Researcher: The surface this binder covers is made of helices, neighbouring strands and a few loop residues on a bacterial plasmid stabilization system protein. The binder is an 80-residue minibinder.

The target sequence, possibly one domain of the protein, is: MIVEFRKSFEKDLSKIKDETILQRIQKVIEEVENAENIGELSNIKKLKTDGDYYRIRVGDYRIGLKISDNIFVFIRALPRKDIYRYFP

The starting binder is: MSEKEKARLELLRLFREYKDEVTRKLEEIAKKDIRPYLIAGILWGKMVEASKAGKLEEYVNRMTERNMESLIEDVKEVLQ

Computed backbone of the complex, before any changes:
Amino acid sequence: MIVEFRKSFEKDLSKIKDETILQRIQKVIEEVENAENIGELSNIKKLKTDGDYYRIRVGDYRIGLKISDNIFVFIRALPRKDIYRYFP
Amino acid sequence: MSEKEKARLELLRLFREYKDEVTRKLEEIAKKDIRPYLIAGILWGKMVEASKAGKLEEYVNRMTERNMESLIEDVKEVLQ
């Protein structure tokens, strides 16, 4: 699937000190790009908010995404305690 | 010419002219701290693999304009 990255996502990544989490996030990005549909992705849930916002679980982190026109837009990468307070 | 086509042509030009230099510099950055260039490393690495498979233009055509513009900025920063 087509992926896109917001600057906020890149900024969030620059704050992550755990290299293992960064490597797992990289693998998730590759899995999303290689997938043909959302059903092929594990650990993804749609948020209850208005709009097509999702999160993917990566250990203690969550990736916040928007899916629009078959484009997966990576918006945030935050600790689980923060994702539902600051994302979308 | 559209902004997306301008970005596509510029990205392909940078790849054709600087593939080895950019790849080497991203690898050097990764030895210390890739975080500022993690996304650039992913996208550039995909272009390198696509090029090896003879699918470079096909891969770049599927990139969004935003991704192309962001990668162009990062590549130019790495080259300076």

How do they meet?

Modeller: All the structures and binding outcomes here are computed, not measured. Binder helix 2 lies against the target's helices, with Ile39 touching target Phe5, Phe9, Glu10 and Leu13. Binder Arg35, in a loop, hydrogen-bonds to the backbone of target Ser14 and Ile16, while binder helix 4 meets the target strand around Glu4.

Researcher: Taking that as the parent sequence, what does G41Y/K46R/N67Q do?

Modeller: It is predicted to stabilize the complex, and becomes the parent sequence. In helix 2, Arg46 keeps the lysine's salt bridge to target Glu33, and Tyr41, like the glycine, has no lasting target contact. In helix 4, Asn67 hydrogen-bonds to the backbone of target Val3 and Phe5, whereas the longer Gln67 keeps only the Phe5 bond. Binder Leu38 gains contact with target Gln26. No single change can take the credit.

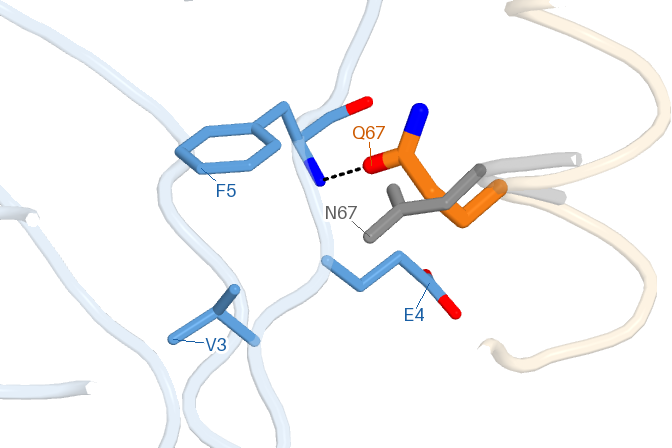
N67Q beside target Val3, Glu4 and Phe5, with the old side chain gray, the new one orange and target residues blue. Only one of the repeated predictions is pictured each time, with dashes for its possible hydrogen bonds; the discussion ignores those that don't recur across predictions.

Researcher: What about R35H/S70Y?

Modeller: This candidate is predicted to diminish binding sharply, so the parent sequence stays. In the parent, Arg35 holds the target backbone and rests against target Leu22, while Ser70 in helix 4 hydrogen-bonds to target Lys7 and Glu10. The candidate cannot be placed reliably, so its contacts are unknown. Histidine may be too short for the backbone bonds, or tyrosine too bulky for the serine's place.

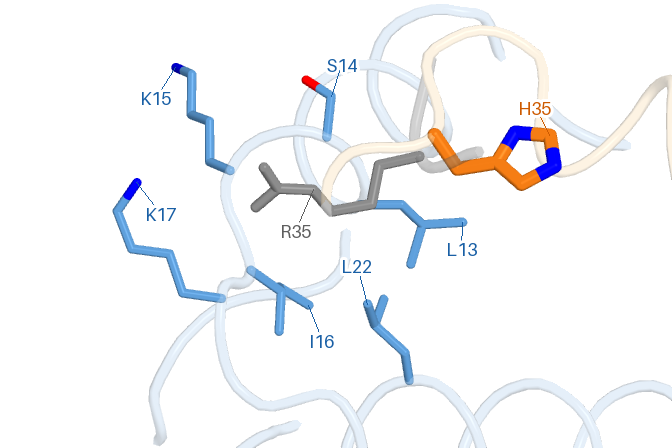
R35H laid onto the parent's pose, near target Ser14, Ile16, Lys17 and Leu22.

Researcher: And Y37F/M68R?

Modeller: The pair is predicted to boost binding and is carried forward. Neither loop position 37 nor position 68 in helix 4 steadily touches the target, before or after. Binder Arg46 gains a salt bridge to target Glu30, but the contacts don't show how these changes would cause that.

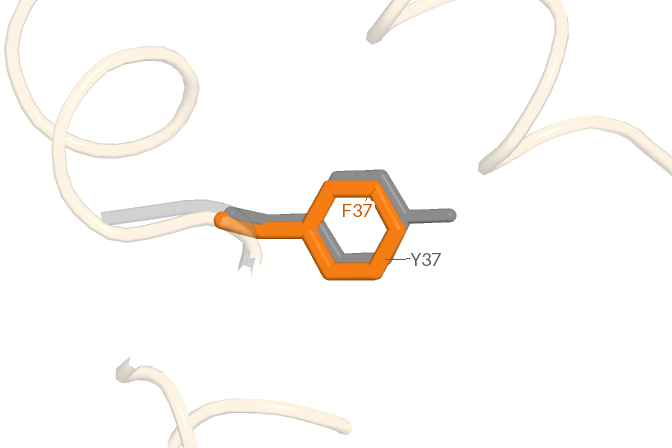
Y37F, with no target residue close enough to draw.

Researcher: How does R46A/R62K/S70D fare?

Modeller: It is predicted to destabilize the complex greatly and is dropped. No dependable arrangement emerges. Alanine cannot replace Arg46's salt bridges to target Glu30 and Glu33, and Asp70 would put a negative charge near target Glu10, a partner of the serine. Either could hurt. Arg62 in helix 3 only grazes target Ile2, so lysine there seems a lesser concern.

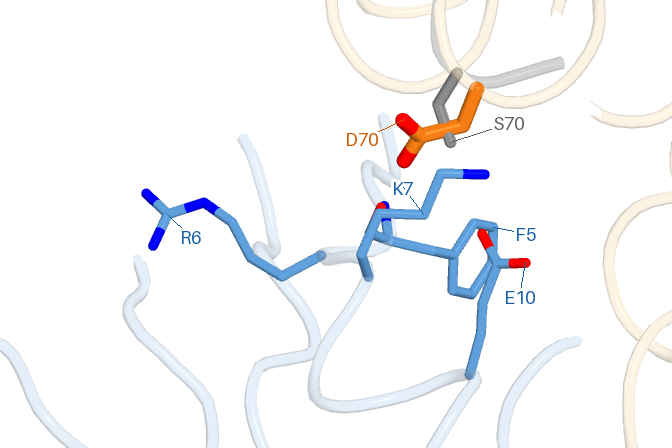
S70D laid onto the parent's pose, near target Phe5, Arg6, Lys7 and Glu10.

Researcher: What happens with L38F?

Modeller: This change is predicted to stabilize the complex, and joins the parent sequence. Leu38 in helix 2 touches target Gln26, while Phe38 also reaches target Leu13 and Leu22. The larger ring probably covers that hydrophobic patch more fully. Binder Ile42 now meets target Ile29, and Arg46 trades its bridge to target Glu30 for a hydrogen bond to Asn34. Binder Ser70 loses its hydrogen bonds, which suggests they are dispensable.

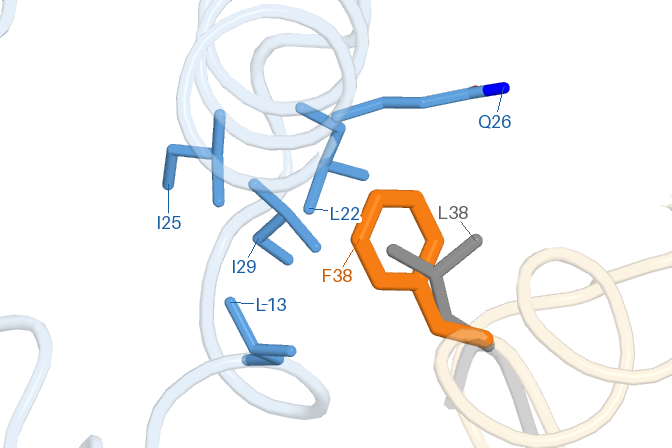
L38F among target Leu13, Leu22, Ile25, Gln26 and Ile29.

Researcher: And R35K/F38Y/I39L?

Modeller: Together they are predicted to diminish binding severely, and none is kept. With no trustworthy placement, I can only infer why. Lysine lacks the branched guanidinium group that suits Arg35's backbone bonds. Tyrosine brings a hydroxyl to a largely hydrophobic patch, and leucine branches differently from Ile39, which fits against target Phe5 and Phe9. Similar side chains need not be interchangeable.

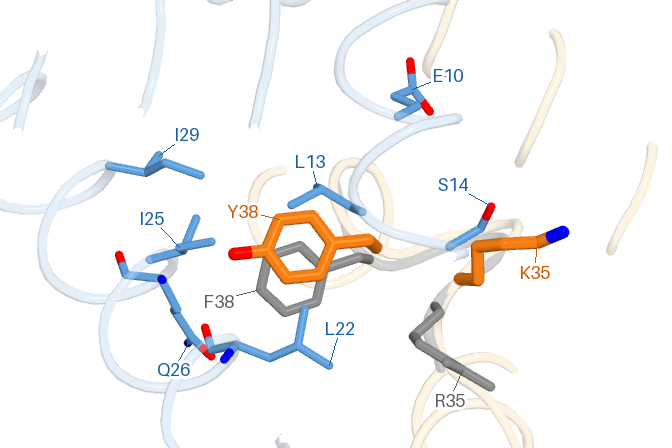
R35K/F38Y laid onto the parent's pose, near target Leu13, Ser14, Leu22 and Gln26.

Researcher: What does E3R/K19A/R68L give?

Modeller: It is predicted to boost binding and becomes the parent sequence. Positions 3 and 19 in helix 1 and position 68 make no persistent target contact with either set of side chains. Binder Phe38 additionally reaches target Ile25, but any link to these changes is unexplained.

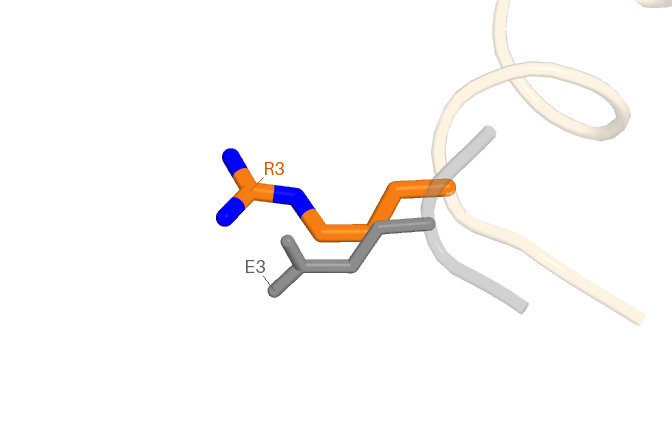
E3R, with no target residue near enough to show.

Researcher: How about R35W/R46K/Q67Y?

Modeller: That combination is predicted to destabilize the complex strongly, leaving the parent sequence in place. It alters binder residues that hydrogen-bond across the site: Arg35 to target Ser14 and Ile16, Arg46 to Asn34, and Gln67 to Phe5. The new contacts are uncertain, but bulky rings may be unable to reproduce bonds made by slender, flexible side chains.

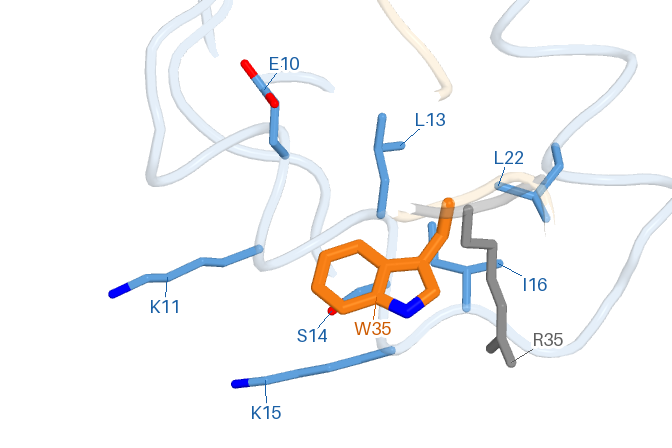
R35W laid onto the parent's pose, near target Glu10, Ser14, Ile16 and Leu22.

Researcher: And F37Y/R46K/Q67N, which restores the starting residues there?

Modeller: Going back is predicted to diminish binding, so it is not adopted. Lys46 keeps the hydrogen bond to target Asn34 but loses the salt bridge and packing with Glu33. Asn67 regains the backbone bond to target Val3, and Tyr37 stays off the interface. The lost bridge is a plausible cause, though it isn't isolated.

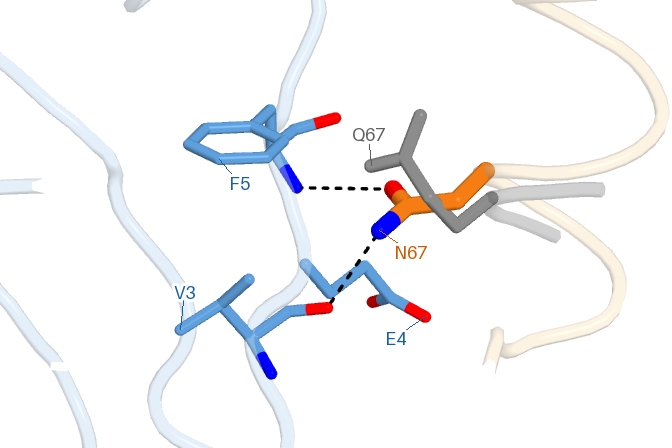
Q67N beside target Val3, Glu4 and Phe5.

Researcher: What is the prediction for R35E/L43V/Y59V?

Modeller: It is predicted to diminish binding by a wide margin and is set aside. Its position on the target is unresolved. Glutamate cannot donate hydrogen bonds to backbone carbonyls as arginine can. The small valines would probably also give up the contact of Leu43, in helix 2, with target Phe5, and the hydrogen bond from Tyr59, in helix 3, to target Glu33.

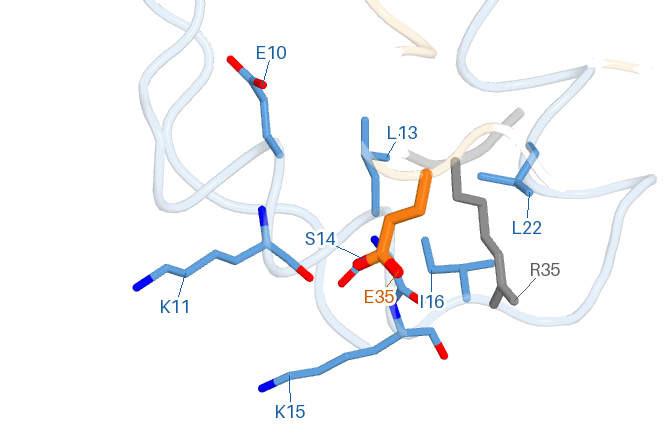
R35E laid onto the parent's pose, near target Glu10, Ser14, Ile16 and Leu22.

Researcher: And I39Y/Y59F/R66P?

Modeller: These changes are predicted to destabilize the complex greatly, so the parent sequence stands. There is no reliable fit to inspect, and each change is suspect. Tyrosine may crowd Ile39's place against target Phe5 and Phe9. Phe59 lacks the hydroxyl that bonds to target Glu33. Proline removes the arginine lying against target Glu4 and could distort helix 4.

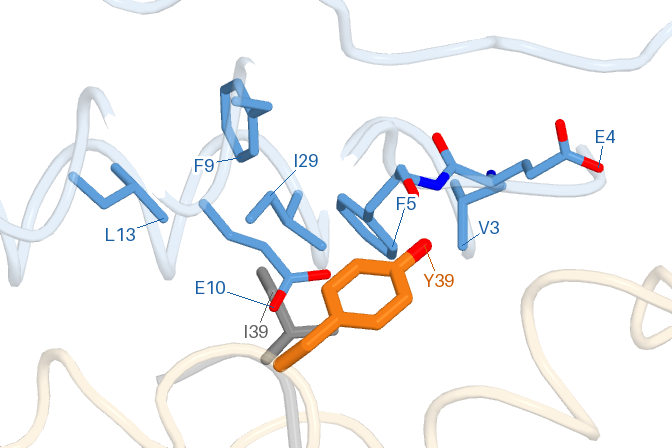
I39Y laid onto the parent's pose, near target Phe5, Phe9, Glu10 and Leu13.

Researcher: What about R35W/R46K, leaving Gln67 alone?

Modeller: The pair is still predicted to diminish binding sharply and is discarded. Trp35 lies against target Glu10, Lys11 and Ser14, without arginine's backbone bonds or its contact with Leu22. Lys46 only brushes target Glu30 and Glu33. Even the unchanged Gln67 loses its bond to target Phe5, suggesting that the binder's seating shifts.

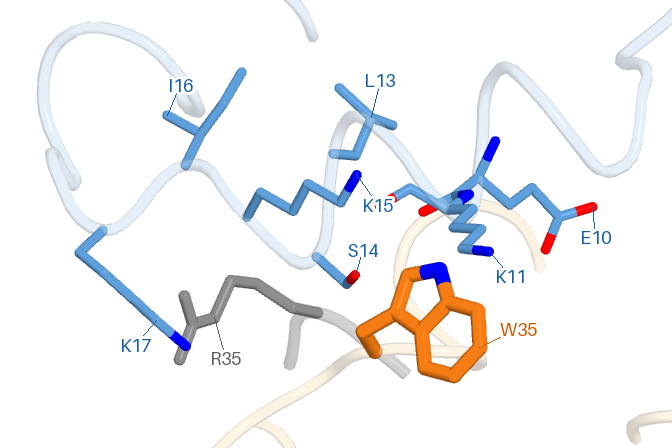
R35W beside target Glu10, Lys11, Ser14 and Ile16.

Researcher: How does L43Y/R62E/Q67S compare?

Modeller: It is predicted to destabilize the complex severely and is not kept. No convincing placement is found. Serine may be too short for Gln67's bond to the backbone of target Phe5, and tyrosine too large for Leu43's spot against that residue. Glu62 would also bring a negative charge near target Glu33, which the arginine skims.

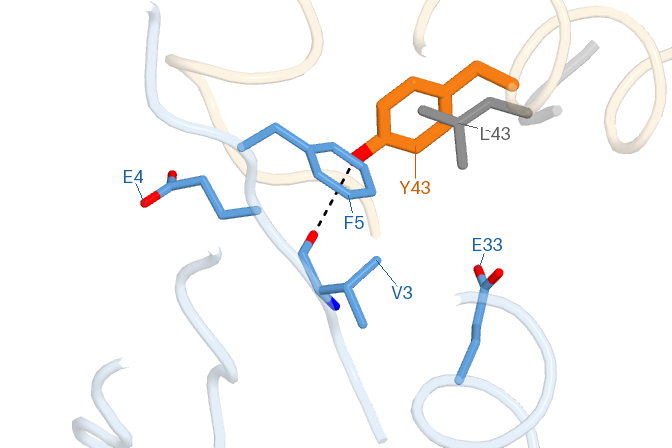
L43Y with target Val3, Glu4, Phe5 and Glu33.

Researcher: What does R46T do alone?

Modeller: Threonine is predicted to diminish binding, so arginine stays. Arg46 lies along target Glu33, forms a salt bridge with it and hydrogen-bonds to Asn34. Thr46 hardly reaches Glu33. This isolates position 46, and suggests that length and positive charge suit this acidic stretch of target helix.

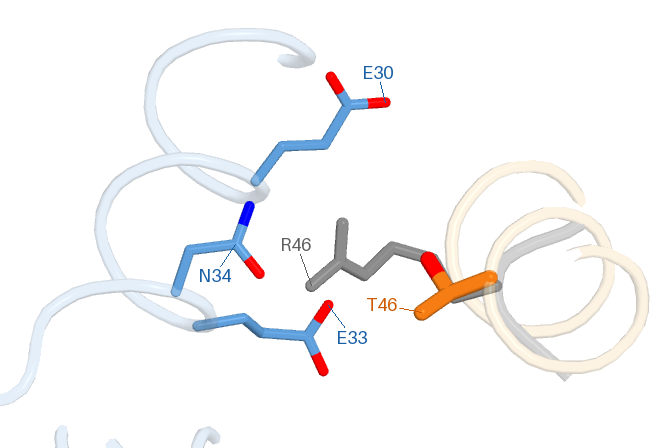
R46T facing target Glu30, Glu33 and Asn34.

Researcher: And L43Y by itself?

Modeller: That change alone is predicted to destabilize the complex greatly, so leucine is retained. Tyr43 still touches target Phe5 and even adds a hydrogen bond to Glu33. However, binder Phe38, Ile39 and Ile42 lose contact with target Ile25, Phe9 and Ile29, respectively. The larger ring probably props helix 2 away from the hydrophobic surface, costing more than the new bond returns.

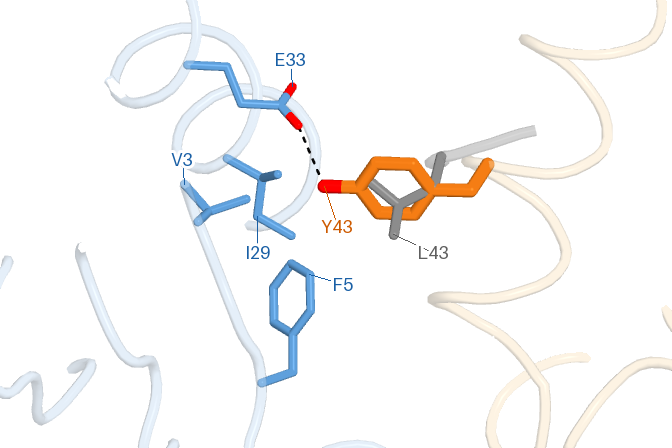
L43Y among target Val3, Phe5, Ile29 and Glu33.

Researcher: What happens with R66E?

Modeller: Reversing this charge is predicted to diminish binding strongly, and the parent sequence is unchanged. Arg66 rests against target Glu4, despite the like charge of target Arg6 nearby. Glu66 loses that packing and puts its own negative charge near Glu4. Binder Gln67 also loses its hold on target Phe5 and bonds to the Val3 backbone instead. Repulsion may be displacing helix 4 along the strand.

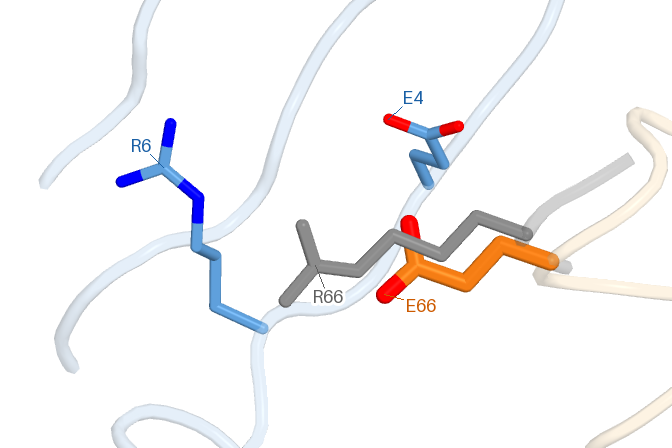
R66E near target Glu4 and Arg6.

Researcher: Which design comes out best overall?

Modeller: The parent sequence formed by E3R/K19A/R68L. Relative to the start it carries E3R/K19A/Y37F/L38F/G41Y/K46R/N67Q/M68L, a set predicted to boost binding greatly, with a confidently modelled interface.

Its sequence is: MSRKEKARLELLRLFREYADEVTRKLEEIAKKDIRPFFIAYILWGRMVEASKAGKLEEYVNRMTERQLESLIEDVKEVLQ

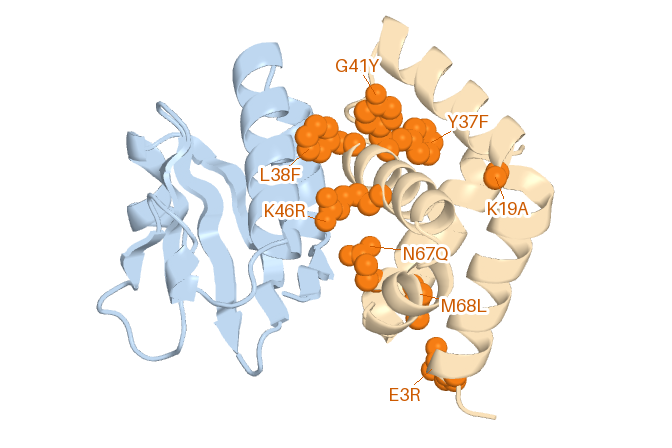
The whole final complex, with the target pale blue, the binder pale orange and side chains that differ from the start as orange spheres.

Researcher: So what does this target want from a binder?

Modeller: The predictions favor a closely fitted hydrophobic face on binder helix 2. That means phenylalanine at 38 against target Leu13, Leu22, Ile25 and Gln26, with aliphatic Ile39, Ile42 and Leu43 covering target Phe5, Phe9 and Ile29.

Around that face, they favor long polar side chains: Arg35 for the backbone of target Ser14 and Ile16, Arg46 for target Glu33 and Asn34, Tyr59 for Glu33, Arg66 beside target Glu4, and Gln67 for the backbone of target Phe5. Single changes support the choices at 38, 43, 46 and 66, while the rest depend on contacts or combined changes.

They disfavor tyrosine at 43, a short neutral residue at 46 and a negative charge at 66. They also argue against replacing Arg35, since every candidate that does so, always alongside other changes, is predicted to diminish binding sharply.